# Designing a minibinder against a GxxExxY protein from the Patescibacteria group

Target: MDKQIKDLIKTIKECSKAILDELGPGWKEDIFQNAMEVALRDKGIMYETQRTLPISFSGHVIGEVYPDLVVWLKNDGKKIGLVVELKAEPGIKEEFTVQAKRYIKELKKQVRGGESIYPKALLINFIREQNSVKLKEGFEDLGGVQVLEVSA

Starting binder: MLSLPGAPSDLRERRRALRRLDRAFLRIMDRLYREGSERARRRIDRVLERYNAARRRIDNEDEPFVVDLD

This is the structural model for those sequences.
Amino acid sequence: MDKQIKDLIKTIKECSKAILDELGPGWKEDIFQNAMEVALRDKGIMYETQRTLPISFSGHVIGEVYPDLVVWLKNDGKKIGLVVELKAEPGIKEEFTVQAKRYIKELKKQVRGGESIYPKALLINFIREQNSVKLKEGFEDLGGVQVLEVSA
Amino acid sequence: MLSLPGAPSDLRERRRALRRLDRAFLRIMDRLYREGSERARRRIDRVLERYNAARRRIDNEDEPFVVDLD
Repeated sequence: MDKQIKDLIKTIKECSKAILDELGPGWKEDIFQNAMEVALRDKGIMYETQRTLPISFSGHVIGEVYPDLVVWLKNDGKKIGLVVELKAEPGIKEEFTVQAKRYIKELKKQVRGGESIYPKALLINFIREQNSVKLKEGFEDLGGVQVLEVSA
Repeated sequence: MLSLPGAPSDLRERRRALRRLDRAFLRIMDRLYREGSERARRRIDRVLERYNAARRRIDNEDEPFVVDLD
């Protein structure tokens, strides 16, 4: 299981690098998201985009959140979802890690039918020009693409 | 009752279909959460299963389909 997830993560990292190599930096986030969808389809990898996760409080839907991507790994008739967040920012912000943890928590509430959610998210940033916002460290740098695994 | 494409060749067309599906999903979930009954809670499980299947089909499968979330 851990090897299969690690192999999937490696494949997604390779897709990210290939996308940056072909498109170059500076595009808006949704361009990189669309490119990732194409890359995943070309590899026959199952995924879901912008999945709506309703947030409730006291019996009301008070809002919703949208993980960019959930990538699915099939194992022995079970499916394991990996949350993947794509950014096009000067660096990885603390708020992105909080968001990723929230997506895992909320998505676990919605899955049914023998599906589960991997307890780490993959946060991928296609680097663009700097600004003054405090940035995360400890990421892996793939030459213009930053990757950080975020535990829930 | 929604008629949805499968995995369309045009990403924008798929995005439009997803917005339709998600709007219906949010409306139904809000109604069921407001009701709060045991019947509503069981219905939420069915709605989630149908929504999850529809999401998987529209992102990954070729054939158009019809789904009733409610």

Every structure and every change in binding described here is a computed prediction, not a measurement.

## Y51G, N52K, R55W and N60D

In the binder's second helix, Tyr51, Asn52, Arg55 and Asn60 hydrogen-bond to the target backbone at Thr52, Gln110, Thr49 and Tyr47, respectively. What happens when all four are swapped?

The variant is predicted to bind worse than the start. No reliable pose emerges, perhaps because so many backbone bonds are disturbed together.

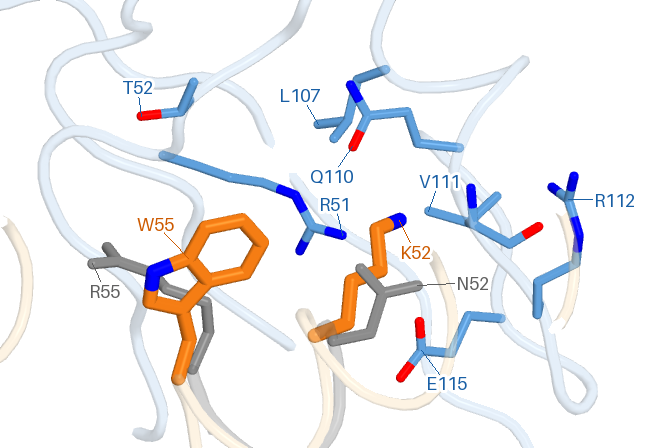
N52K and R55W overlaid on the earlier pose near target Arg51 and Gln110, with old side chains gray, new ones orange and target residues blue. The close-ups each come from a single predicted structure, whose polar contacts are dashed; the text counts only contacts that most of the models share.

## R14W, D30M, R55Y and R56Y

Binder Arg14 and Arg56 form salt bridges with target Glu37 and Glu115, while binder Asp30 and Arg55 bond to the target backbone. Can large, uncharged side chains stand in?

Predicted binding is worse, and the binder's placement is uncertain. The lost polar contacts may matter, but no swap can be singled out.

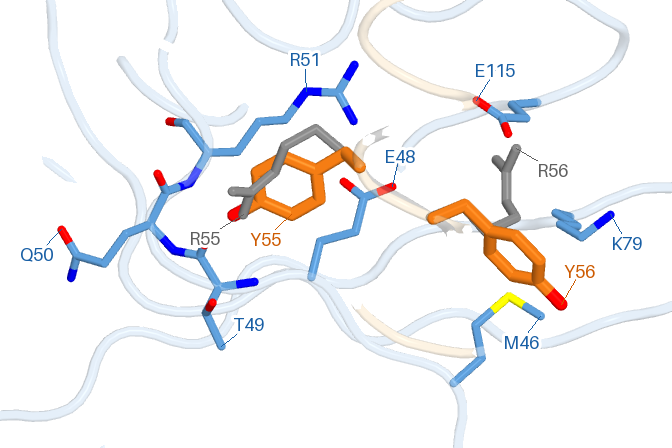
R55Y and R56Y overlaid on the earlier pose near target Met46, Glu48 and Arg51.

## R14Y, D45E and N52Y

Binder Arg14 pairs with target Glu37, binder Asp45 pairs with target Arg112, and binder Asn52 bonds to target Arg51 and Gln110. How do two tyrosines and a longer acid fare?

This variant is predicted to bind worse, with no dependable pose. Plausibly, tyrosine replaces neither arginine's charge nor asparagine's compact amide.

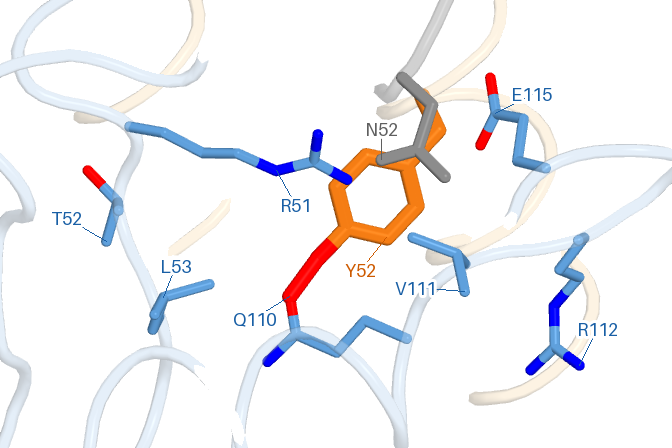
N52Y near target Arg51, Gln110 and Glu115.

## D22N, L48Q and R56L

Binder Asp22 bonds to target Thr52, and binder Leu48 rests against target Gln110 and Arg112. Binder Arg56 touches target Met46 and pairs with Glu115, but lies near the positive Lys79. What does exchanging these three do?

The variant is predicted to bind better and becomes the best design so far. Binder Asn22 adds a bond to the target's Gln50 backbone, and binder Gln48 keeps leucine's neighbors. Binder Leu56 nestles against target Met46, Glu48, Trp72 and Lys79, while binder Asn52 picks up target Glu115. Relieved repulsion and new hydrogen bonds may both contribute.

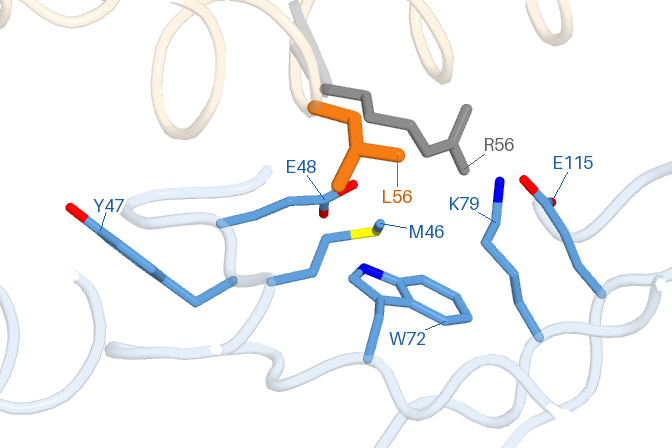
R56L near target Met46, Trp72 and Lys79.

## L11R and L18Q

In the first helix, binder Leu11 leans on target Asn34, and binder Leu18 only grazes target Thr49. Do polar side chains suit these spots?

The model predicts better binding, so both swaps carry forward. Binder Arg11 still meets target Asn34, and binder Gln18 bonds to target Thr49 and touches Gln50, although binder Asn22 loses its bond to target Thr52. Arginine may suit the nearby acidic Glu37 of the target.

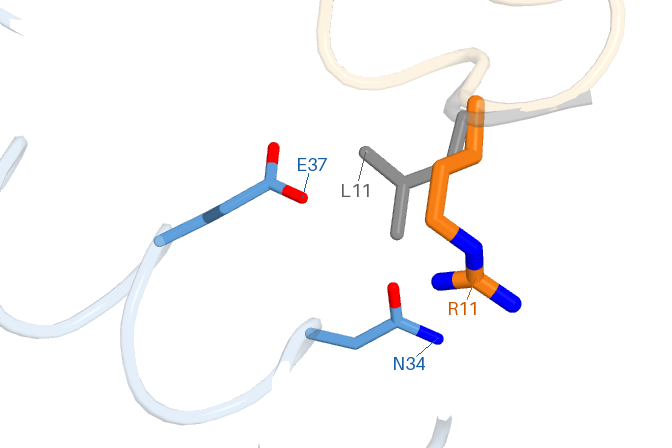
L11R near target Asn34 and Glu37.

## D30R, R55Q, D59Q and N60H

Binder Asp30, Arg55 and Asn60 bond to the target backbone at Val61, Thr49 and Tyr47. Binder Asp59 also bonds to target Thr49, but sits near the negative Glu37. What follows from rearranging these charges?

The variant is predicted to bind better, and all four swaps stay. Binder Arg30 gains a salt bridge with target Glu64, and binder Gln55 bonds to target Glu48. Binder His60 keeps the backbone bond and adds packing on target Tyr47. Neutral Gln59 spares the binder a like-charge encounter. Better charge matching probably outweighs the several hydrogen bonds lost.

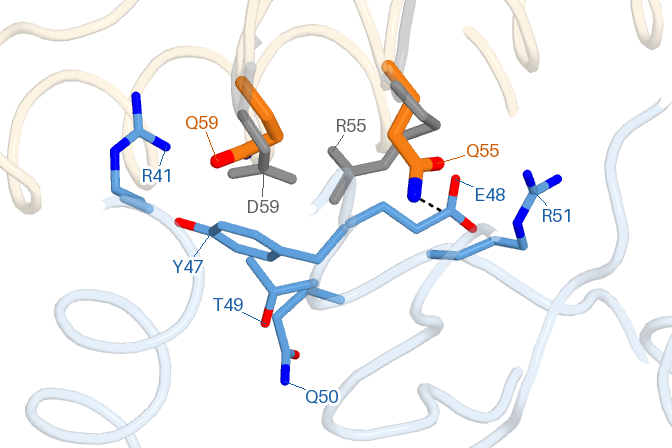
D59Q and R55Q near target Arg41, Glu48 and Arg51.

## R11L and Q59D

Binder Arg11 now hydrogen-bonds to target Asn34, and the backbone of binder Gln59 bonds to target Arg41. What if both revert?

Binding is predicted to be worse than for the best design so far. Binder Leu11 cannot make the hydrogen bond. Binder Asp59 gains a salt bridge with target Arg41 but again approaches Glu37, which may cancel the benefit.

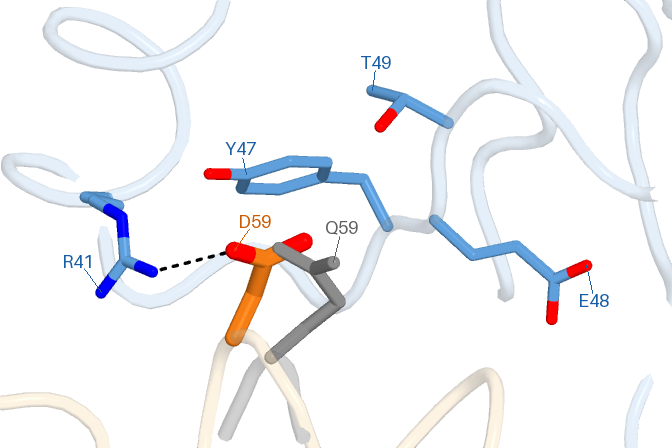
Q59D near target Arg41 and Tyr47.

## S9P and Q48Y

Binder Ser9 lies in a loop without lasting target contact, while binder Gln48 lies against target Gln110 and Arg112. How are proline and tyrosine received?

The pair is predicted to bind worse. Binder Pro9 stays clear of the target and Tyr48 keeps the same neighbors, so the contacts do not explain the loss.

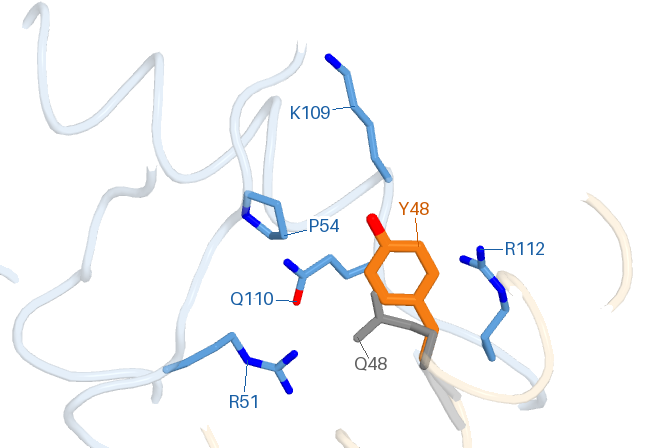
Q48Y near target Gln110 and Arg112.

## Q48W and Q55D

Binder Gln48 meets target Gln110 and Arg112, and binder Gln55 bonds to target Glu48. Will a large ring and a short acid serve?

Predicted binding is far worse, with no trustworthy pose. Tryptophan may be too bulky, and aspartate could repel target Glu48.

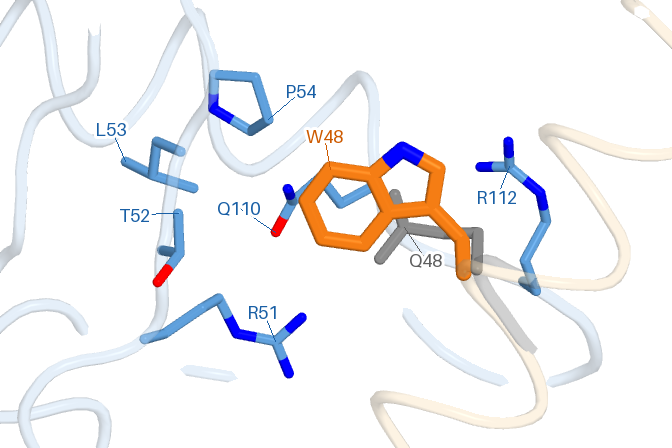
Q48W overlaid on the earlier pose near target Gln110 and Arg112.

## M29Q and N52Y

Binder Met29 just brushes target Val61, whereas binder Asn52 bonds to target Arg51, Glu115 and the Gln110 backbone. What do these swaps bring?

The variant is predicted to bind far worse and cannot be placed with confidence. Losing asparagine's hydrogen-bond network is the likelier cause, though it is not tested alone.

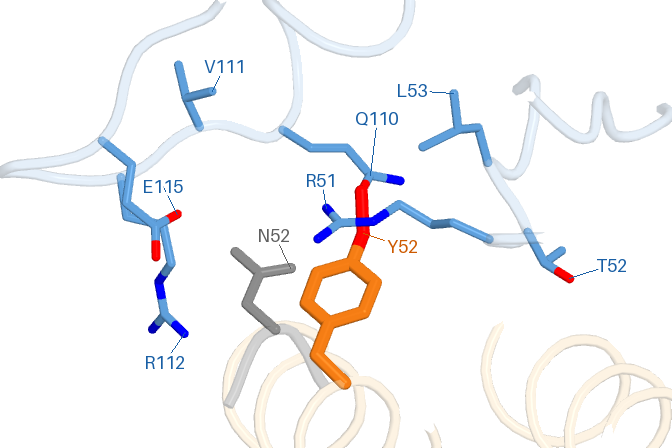
N52Y near target Arg51, Gln110 and Glu115.

## R15V, D45K, L56M and Q59Y

Binder Arg15 skims target Gln33, and binder Asp45 pairs with target Arg112. Binder Leu56 touches target Met46, and binder Gln59 bonds through its backbone to target Arg41. How does this set compare?

It is predicted to bind worse. Binder Tyr59 gains packing and bonds to target Thr49, Met56 keeps leucine's contact, and Val15 makes no steady one. Binder Lys45 forfeits the salt bridge, which may outweigh the gains.

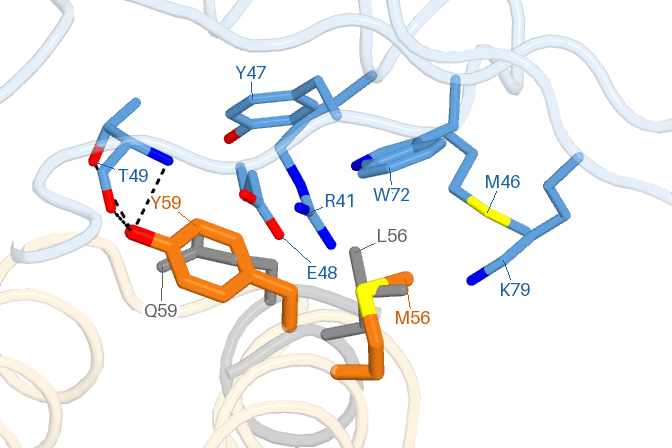
Q59Y and L56M near target Met46, Tyr47 and Thr49.

## L4F, Q18L and E49R

Binder Leu4 has no regular target contact, binder Gln18 now only grazes target Thr49 and Gln50, and binder Glu49 lies against target Arg112. What do two hydrophobic swaps and a charge reversal do?

The variant is predicted to bind better and becomes the best design so far. Binder Leu18 settles against target Gln50, Phe4 stays off the interface, and Arg49 still touches target Arg112. Binder Leu56 and Gln59 gain contact with target Glu48. Closer packing may help, but the contacts suggest no benefit from the charge reversal.

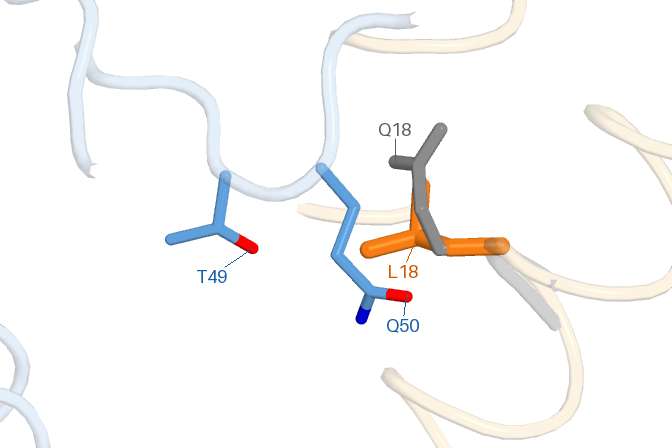
Q18L near target Thr49 and Gln50.

## Q55R and Q59E

Binder Gln55 and Gln59 both touch target Glu48 and bond to Thr49. Would charged side chains do more?

The prediction is for worse binding. Binder Arg55 and Glu59 form salt bridges with target Glu48 and Arg41, respectively. However, Arg55 nears the target's positive Arg51, and binder Arg14 loses its bridge to target Glu37. These costs may exceed the gains.

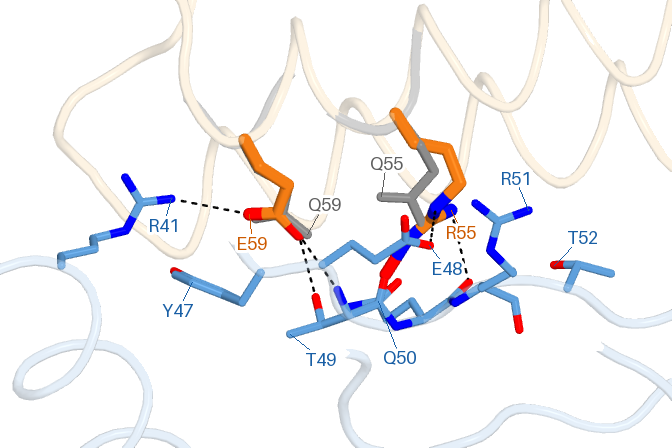
Q59E and Q55R near target Arg41, Glu48 and Arg51.

## Y33R, Y51Q and Q59D

Binder Tyr33 covers target Ser56 and Val61. Binder Tyr51 lies on target Arg51 and bonds to the Thr52 backbone, while binder Gln59 contacts target Arg41, Glu48 and Thr49. Are these three replaceable?

The variant is predicted to bind far worse, without a credible pose. Removing two aromatic surfaces may add to the cost of an acid near target Glu37.

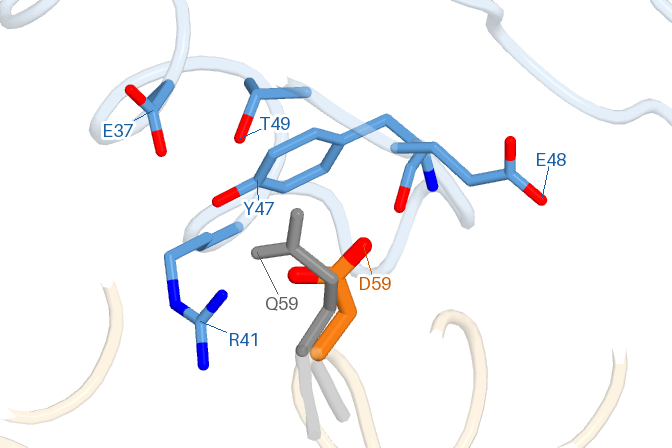
Q59D overlaid on the earlier pose near target Glu37 and Arg41.

## L26K and Q59E

Binder Leu26 sits against target Thr52, Pro54 and Glu64, and binder Gln59 against target Glu48. What happens when each takes a charge?

Predicted binding is far worse, and the pose is unresolved. Lysine probably suits the nonpolar proline ring less well than leucine does, and glutamate may also contribute.

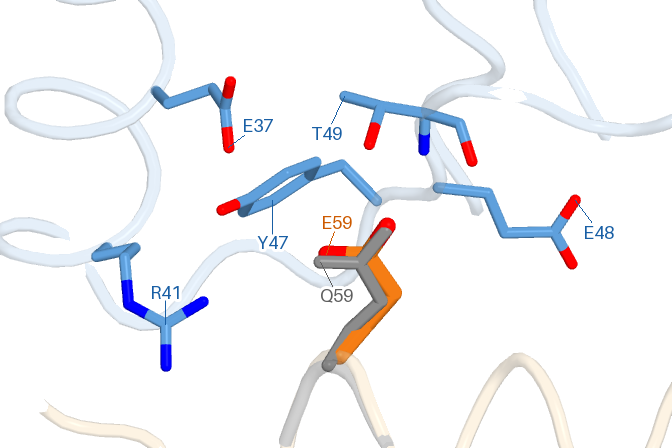
Q59E overlaid on the earlier pose near target Arg41 and Glu48.

## N22D, R49E and N52Q

Binder Asn22 bonds to target Gln50 and Thr52, binder Arg49 touches target Arg112, and binder Asn52 links target Arg51, Gln110 and Glu115. How much do two reversions and a longer amide matter?

The variant is predicted to bind far worse. Binder Glu49 gains a bond to the target's Gly113 backbone, but binder Asp22 and Gln52 lose their backbone bonds to target Gln50 and Gln110. Those bonds probably depend on asparagine's exact length and hydrogen-donating amide.

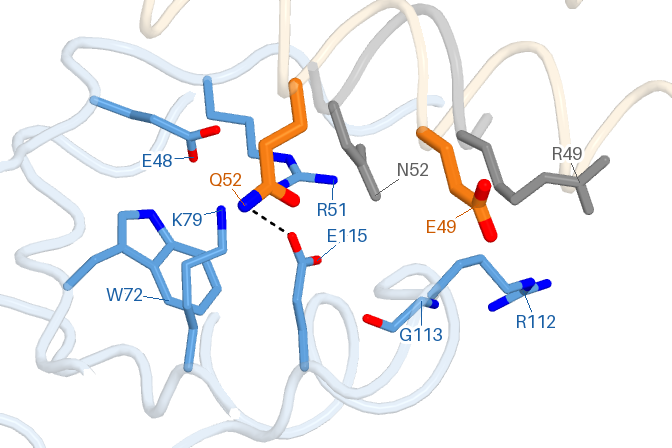
N52Q and R49E near target Arg51, Arg112 and Glu115.

## L26R and Q48K

Binder Leu26 contacts target Thr52, Pro54 and Glu64, and binder Gln48 contacts target Gln110 and Arg112. Do positive charges fit here?

This pair is predicted to bind worse. Binder Arg26 loses target Pro54, and binder Lys48 bonds to the target's Lys109 backbone but approaches the positive Arg112. Lost packing and repulsion are both plausible causes.

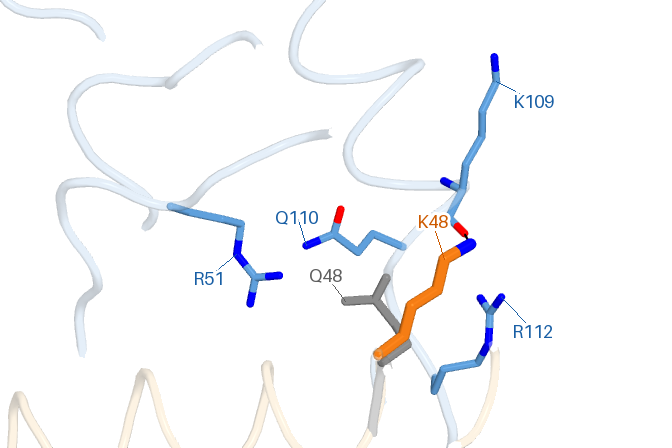
Q48K near target Lys109 and Arg112.

## What the target wants from a binder

The best design overall is the one completed by L4F, Q18L and E49R. It is predicted to bind far better than the start, with a confidently modelled interface.

Final binder: MLSFPGAPSDRRERRRALRRLNRAFLRIMRRLYREGSERARRRIDRVQRRYNAAQLRIQHEDEPFVVDLD

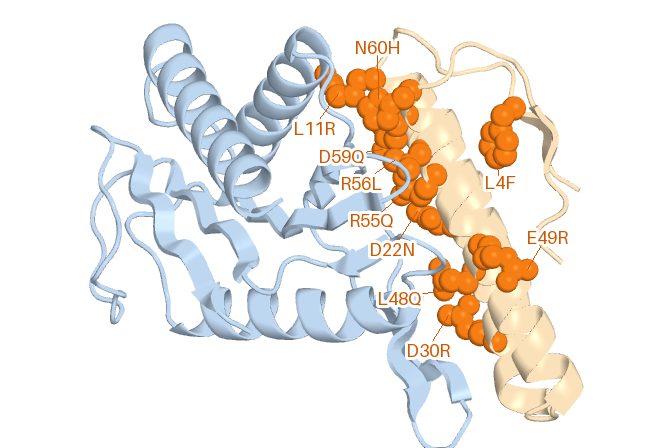
The final complex, with the target pale blue, the binder pale orange and side chains that differ from the start as orange spheres.

Because swaps come in groups, the preference at any one position is an inference. On the binder's first helix, the predictions favor hydrophobic Phe25 and Leu26 over target Pro54, and aromatic Tyr33 over target Val61. They also favor binder Arg11 beside target Asn34, and binder Arg14 and Arg30 opposite target Glu37 and Glu64.

Hydrogen bonds to the target backbone recur in the favored design, through binder Asn22, Tyr51, Asn52, Gln55 and His60. On the second helix, the predictions also favor binder Asp45 opposite target Arg112 and binder Leu56 against target Met46. Neutral glutamines suit binder positions 48, 55 and 59, where a charge risks meeting a like charge.

The predictions disfavor larger residues at binder position 52, aromatic rings at 14, 48 and 55, positive charges at 26 and 45, and acids at 59. On this surface of mixed charges, a new salt bridge is not enough to ensure better predicted binding.